# Fitting a nanobody to the helical face of a YdhG-like protein

This site asks a binder to cover exposed hydrophobic side chains while accommodating the lysine, arginine and glutamates around them, and burying a charge without a partner is costly. The surface is a mostly helical face of a YdhG-like domain-containing protein from Cytophagia, and the binder is a nanobody. Every structure and binding outcome here is a computational prediction, not a measurement.

Target sequence: MEEELFNQVRDTIISKHPEVTEGTMMSSPGIQLKGKNFAFFYKRSLTVRLGRDFEPESEGIHKYELLNPFKTKPPLKDWFVISYEEAEKWPMLAEIALNQMRSSK

Starting nanobody: EVQLVESGGGLVQAGGSLRLFCAASGFTVSKASMAWLRQAPGKRREWVADIFRSGFISYADSVKDRFTISRDNAKNTVSLQMNSLKPEDTAIYFCARWNYLALRKPYKVPGGGAYWGQGTQVTVSS

A model of the two together, with the target as the first chain:
């Protein structure tokens, strides 16, 4: 159910944007722009690179956390793990992450 | 019953401008994710622009900086301002409502929206 929605979001954003492709990140299905991941399916969630300045609550998103791949370090500040409870927001968040990556050189 | 009616198409010379309108009935546009798509002769329908329920906007690369999507909540309409038009922009333009949560019937683009109108023709002459 969660992975099926992620796959639908991935396939949709790929069909909209020619340079967006499938990928992998941390052995999970991912979405890439020019070989760099901006989203992946992790912990049954949409995990997206929204940037340090993104404020999830301003978009009505309350069920999220920062991605922490470390055992003894603070989490990453620019990657967000977005719960399936926020599934309605997943397509928009993937587009935001894509825009962020396009804006950086 | 949900209906979408596009208007504002026509013949225009390259470099000109047009504004398309999409009148919606049966639902509130500000509570939906809306899109413009287009279909050129002999080609598949392609995505042009989105305006998400939250107000976030995304554009296809081919129209970015030339086209502007907007909505008017009081009139329950979505608009597409098209500037610096090129012959390659010649197409039938469709207004659509997206549905991303239909898991039993996966949403597909183009043509994956739950509803779209009959379209409005835009012809850009060189």
């Amino acid at each position: 159910m969660e992975e099926e929605l992620f796959n639908q979001v991935r396939d949709t954003i790929i069909s909209k944007h020619p340079e967006v492709t499938e990928g992998t990140m941390m052995s999970s299905p991912g979405i890439q722009l020019k070989g760099k991941n901006f989203a992946f399916f992790y912990k049954r969630s949409l995990t997206v690179r929204l940037g340090r300045d993104f404020e999830p609550e301003s978009e009505g998103i309350h069920k999220y956390e920062l991605l922490n791949p470390f055992k003894t370090k603070p989490p990453l500040k620019d990657w967000f793990v977005i719960s399936y409870e926020e599934a309605e927001k997943w397509p928009m968040l993937a587009e935001i992450a894509l825009n962020q990556m396009r804006s950086s050189k | 019953e949900v209906q979408l009616v596009e208007s504002g198409g026509g013949l225009v010379q390259a470099g000109g401008s047009l504004r398309l309108f999409c009148a919606a009935s049966g639902f509130t546009v500000s509570k939906a994710s809306m899109a413009w798509l287009r279909q050129a002769p002999g080609k598949r329908r392609e995505w042009v622009a989105d305006i998400f329920r939250s107000g976030f906007i995304s554009y296809a690369d081919s129209v970015k900086d030339r086209f502007t999507i907007s909505r008017d909540n009081a009139k329950n309409t979505v608009s597409l301002q098209m500037n610096s038009l090129k012959p390659e922009d010649t197409a039938i333009y469709f207004c659509a409502r997206w549905n991303y949560l239909a898991l039993r019937k996966p949403y597909k683009v183009p043509g994956g929206g739950a509803y779209w109108g009959q379209g409005t023709q835009v012809t850009v002459s060189s």

Numbering runs sequentially along each chain, without an antibody scheme. At the start, CDR2 lays F52 and F56 around target M92 and E95, while in CDR3, Y100 rests on target P91 and L101 on target L5. The nanobody's D50, R53 and D61 form salt bridges with target K16, E88 and R102, respectively. Each step modifies the running best, and its substitutions carry forward only if the design ranks higher.

## Step 1: F56P, S58L, V109S

In CDR2, F56 covers target M92, E95 and I96, and S58 hydrogen-bonds to that E95. V109 in CDR3 has no stable contact. The variant ranks far lower, and no reliable pose emerges. Losing the ring and the hydroxyl together is a plausible cause, and proline may also distort the backbone.

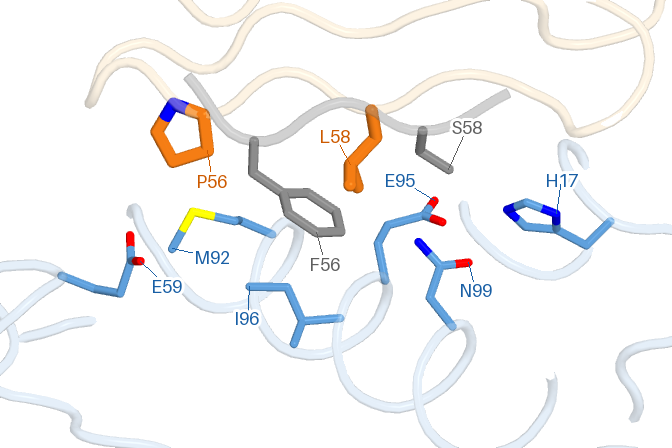
F56P and S58L near target M92, E95 and I96, with old side chains gray, new ones orange and target residues blue. Dashes in these pictures mark polar contacts in a single prediction; some don't hold up in repeat predictions, and the text doesn't count them.

## Step 2: D50Y, Y107N

D50 in CDR2 pairs with target K16 but sits close to the like-charged target E95, while Y107 in CDR3 grazes target T12. The modelled interaction gets weaker, and the nanobody cannot be placed confidently. The salt bridge may be worth more than relief from the repulsion.

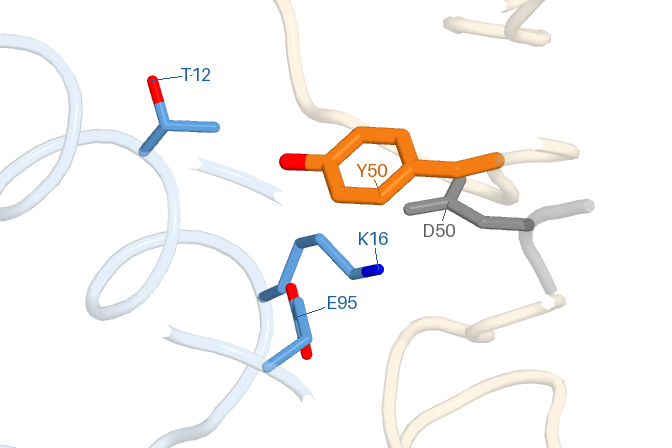
D50Y beside target T12, K16 and E95.

## Step 3: F52M, S54P

F52 lies against target P91, M92 and E95, and its neighbor S54 brushes target E59 and M92. The ranking is essentially unchanged, so neither substitution is kept. Methionine reaches the same partners, suggesting that a flexible hydrophobe can stand in for the ring. The pose shifts, and R53 trades target E88 for E59.

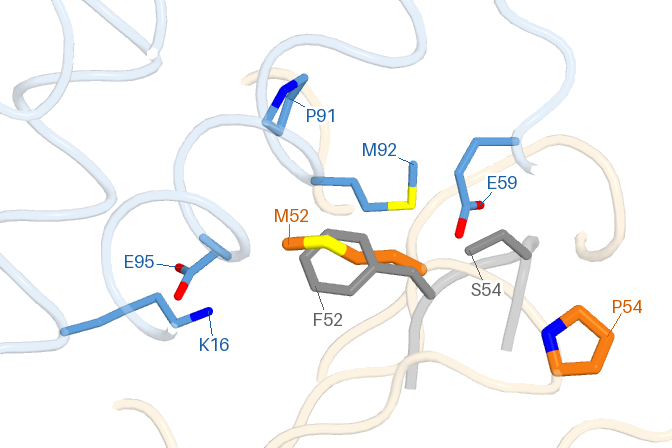
F52M and S54P with target E59, P91, M92 and E95.

## Step 4: R53L, Y59F

Within CDR2, R53 pairs with target E88, and Y59 lightly touches target H17. The result is inferior by the score. The pose moves and leucine finds no lasting partner, so the missing charge pair is the likely cost. F59 keeps the marginal contact.

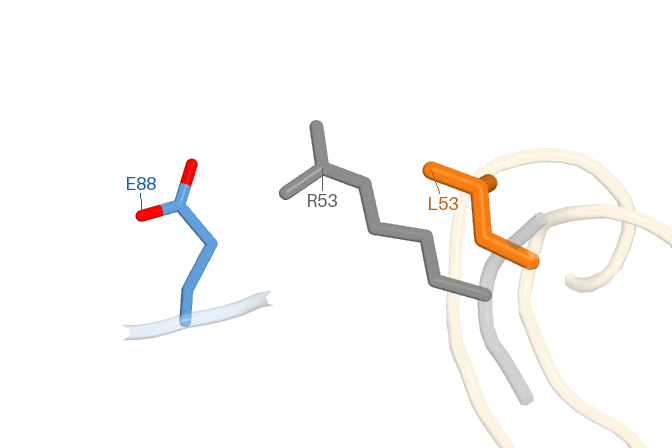
R53L and target E88.

## Step 5: F56L, P106A

F56 spans target M92, E95 and I96, whereas P106 in CDR3 only skims target Q8. The modelled interaction gets much weaker. There is no trustworthy pose to inspect, but leucine may be a poor replacement for a broad, flat ring.

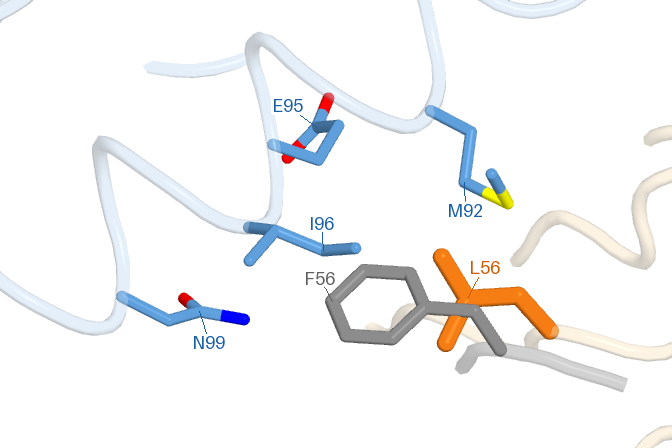
F56L near target M92, E95, I96 and N99.

## Step 6: W98F, G112P

In CDR3, W98 just reaches target K16, and G112 has no regular partner. This design ranks higher and becomes the running best. F98 makes no steady contact, but P112 settles against target Q8. In the shifted pose, framework W47 meets target T12 and S58 hydrogen-bonds to target K16, although F52 leaves target E95. Proline may stiffen the loop, or the smaller ring may let it reseat.

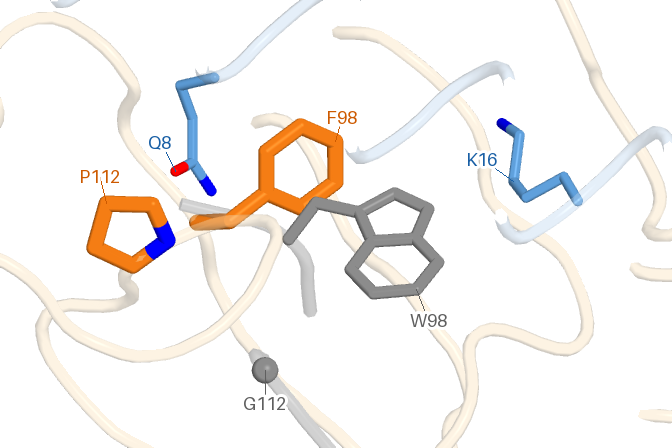
W98F and G112P with target Q8 and K16.

## Step 7: L101F, V109P

L101 now lies on target A87 and E88, while V109 remains unengaged. The pair is computed to be unfavorable. F101 only grazes target Y84, which suggests that the larger ring does not settle where leucine did.

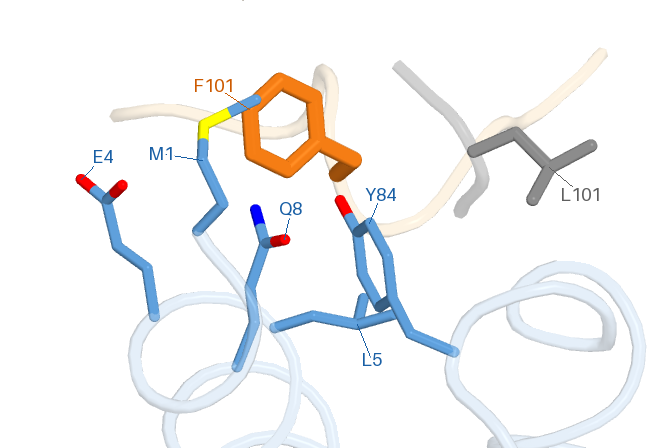
L101F near target L5, Q8 and Y84, with the old binder overlaid on the new pose.

## Step 8: F56Y, K108G, G113A

F56 still covers target M92, E95 and I96, and neither K108 nor G113 in CDR3 holds a contact. The variant is superior by the score and takes over as the running best. Y56 keeps the same partners, F52 regains target E95, and G108 and A113 stay unengaged. The gain could come from the added hydroxyl or from altered CDR3 conformation.

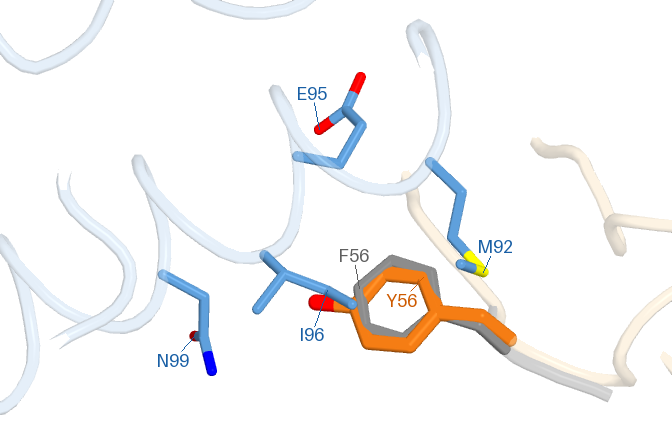
F56Y against target M92, E95, I96 and N99.

## Step 9: A32G, L101F, V109P

In the running best, L101 touches target L5 and A87. A32 in CDR1 and V109 lack stable contacts. The design ranks lower. F101 disengages, Y100 loses target T12, and D50 comes close to target E95, so poorer packing and charge repulsion may both contribute.

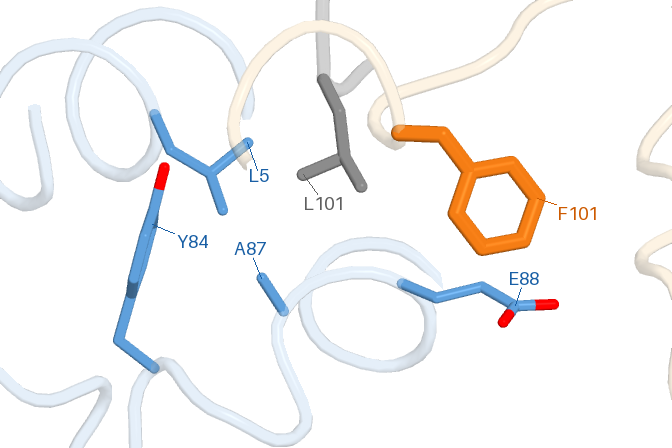
L101F with target L5, Y84, A87 and E88.

## Step 10: A32G, L101F

The same substitutions at the noncontacting A32 and at L101, which rests on target L5 and A87, now come without V109P. The modelled interaction weakens sharply. F101 retains only target A87, and D50 again approaches target E95. Comparison with step 9 hints that P109 softens the loss, though the contacts do not show how.

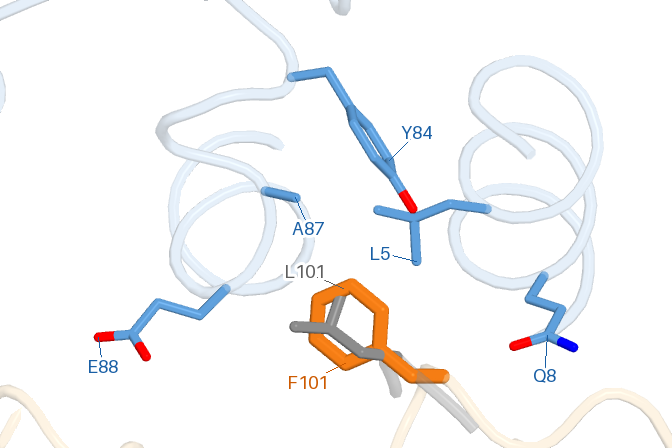
L101F near target L5, Q8, A87 and E88.

## Step 11: Y56L, Y100A, Y107I

Y56 covers target M92, E95 and I96, Y100 stretches across target L5, V9, T12 and P91, and Y107 has no steady partner. The combination is computed to be highly unfavorable. L56 loses target E95, and A100 touches only target E88. Removing both rings probably strips away much of the buried surface.

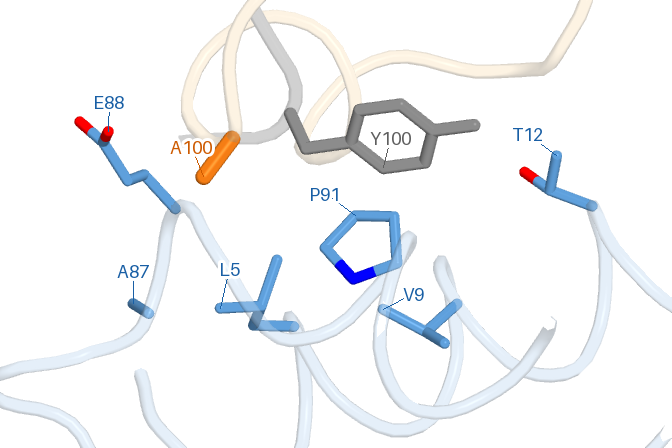
Y100A amid target L5, V9, T12, E88 and P91.

## Step 12: A32G, L103K

L103 in CDR3 leans on target E4 and L5, while A32 has no lasting contact. This variant is inferior by the score. Lysine engages nothing steadily, not even the glutamate, and S58 loses its hydrogen bond to target K16. Lost hydrophobic contact is one likely cause, and a more flexible CDR1 could be another.

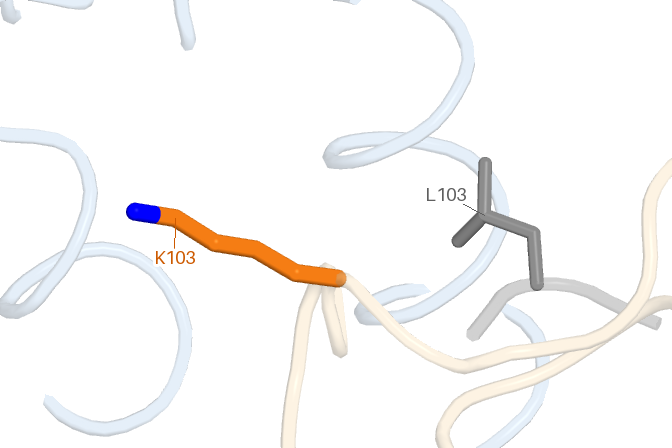
L103K with the old binder overlaid on the new pose and no target residue near enough to draw.

## Step 13: Y100I, L101V, L103S

These CDR3 residues all touch target L5. Y100 also reaches target V9, T12 and P91, L101 target A87, and L103 target E4. The design ranks far lower. The pose shifts, I100 sits on target E88 and P91, and V101 and S103 disengage. The smaller side chains apparently cannot hold the target's N-terminal helix.

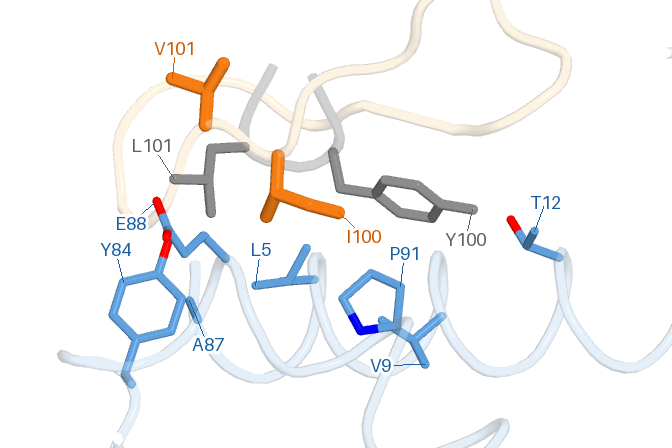
Y100I and L101V with target L5, V9, T12, A87, E88 and P91.

## Step 14: L101F, A114E

L101 contacts target L5 and A87, and A114 in CDR3 has no stable partner. The modelled interaction gets weaker. Yet F101 keeps both partners and adds target E88, while E114 stays unengaged, so the contacts leave this loss unexplained.

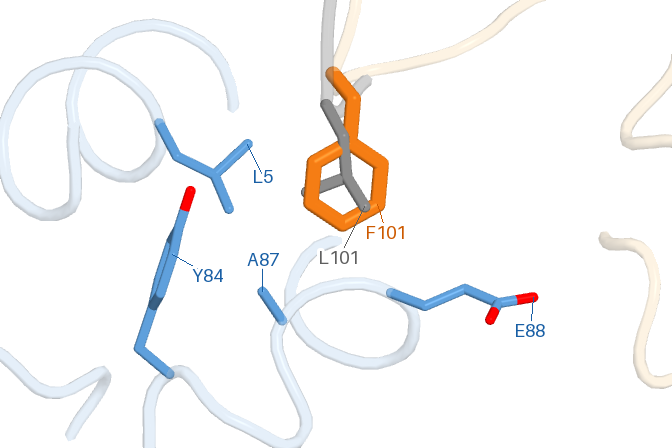
L101F beside target L5, Y84, A87 and E88.

## Step 15: L101F, L103K

The two leucines share target L5, with L101 also on target A87 and L103 on target E4. Replacing them is computed to be unfavorable. F101 holds only target L5 and K103 lets go, which likely thins the hydrophobic cover there.

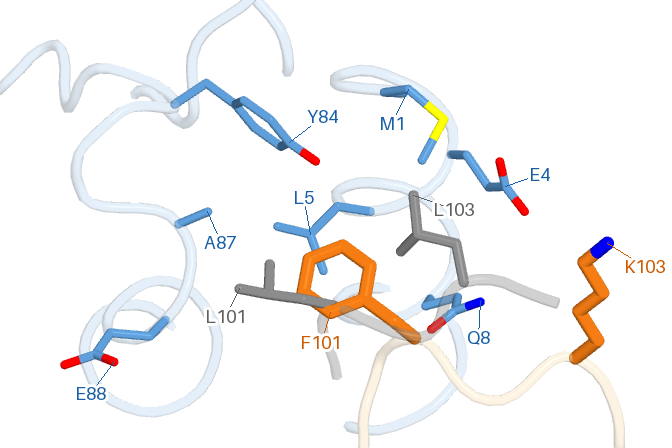
L101F and L103K near target E4, L5 and A87.

## Step 16: S58Y, R104Q

S58 hydrogen-bonds to target K16 and nestles against target E95, while R104 in CDR3 brushes target Q8. The result is far inferior by the score. Y58 reaches target I96 and N99 instead, Q104 has no steady contact, and framework D61 loses its hydrogen bonds to target K16 and H17. The pose shifts, perhaps because tyrosine is too bulky for the serine's place.

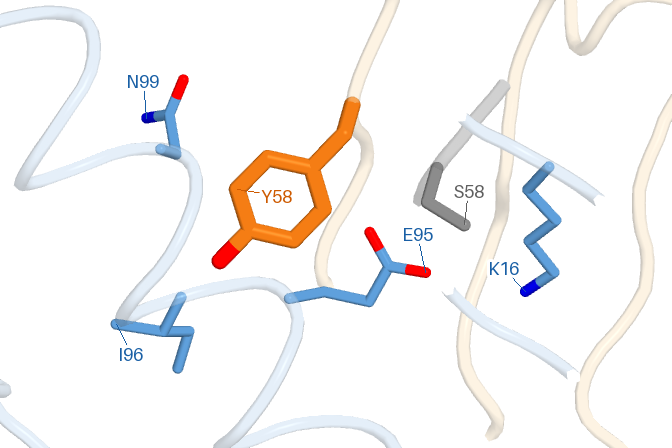
S58Y with target K16, E95, I96 and N99.

## Step 17: V109P, A114E

Neither V109 nor A114 touches the target consistently. The variant ranks higher and becomes the running best. The new residues also lack steady contacts, and Y56 loses target E95, so direct contacts do not explain the gain. Proline may favor a useful CDR3 shape, consistent with steps 9 and 10, but E114 could contribute too.

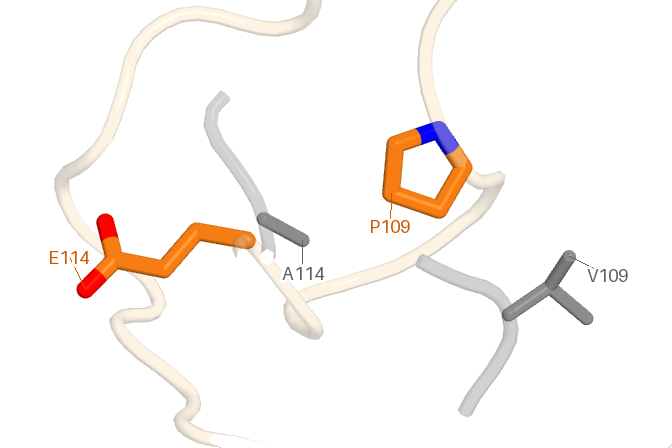
V109P and A114E with the old binder overlaid on the new pose and no target residue within drawing range.

## Step 18: F52Y, L101F

F52 rests on target P91, M92 and E95, and L101 on target L5 and A87. The modelled interaction becomes far weaker. Both new residues keep those partners, while Y52 adds a hydrogen bond to target K16 and F101 adds target E88. The contacts give no clear reason, although crowding or the cost of burying a hydroxyl is possible.

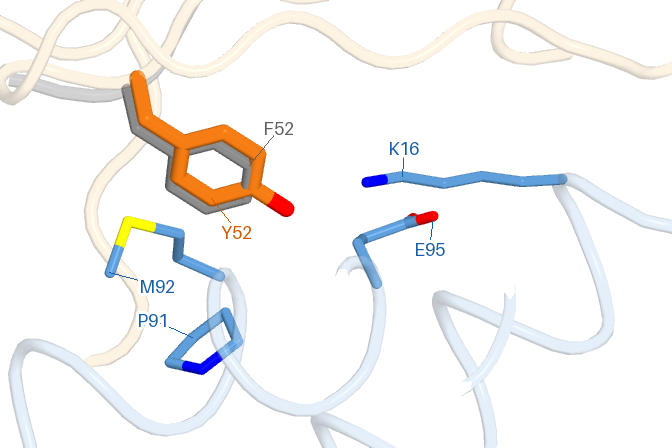
F52Y among target K16, P91, M92 and E95.

## The resulting design and what the site asks for

The overall best comes from step 17 and carries F56Y, W98F, K108G, V109P, G112P, G113A and A114E. It ranks far higher than the start, with a confidently predicted interface.

Final nanobody: EVQLVESGGGLVQAGGSLRLFCAASGFTVSKASMAWLRQAPGKRREWVADIFRSGYISYADSVKDRFTISRDNAKNTVSLQMNSLKPEDTAIYFCARFNYLALRKPYGPPGPAEYWGQGTQVTVSS

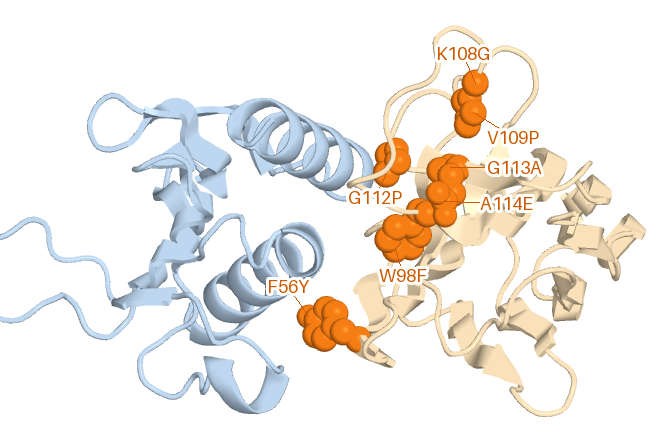
The whole final complex, with the target pale blue, the nanobody pale orange and side chains that differ from the start as orange spheres.

The predictions favor aromatic rings at nanobody position 56, over target M92 and I96, and at position 100, across target L5, Q8, V9, T12 and P91. They favor phenylalanine at 52, with methionine apparently tolerated, and leucines at 101 and 103. Around this packing, the best model keeps W47, D50 and a small S58 at target K16, R53 at target E88, and D61 at target K16, H17, P18 and R102.

Designs rank lower when they remove those rings, replace D50 or R53, enlarge S58 or make position 103 polar. Every design with L101F also ranks lower, even when it gains contacts. Because substitutions always come in groups, these preferences remain inferences. Each predicted gain preserves the main contact chemistry while changing CDR3 residues that have little or no contact with the target.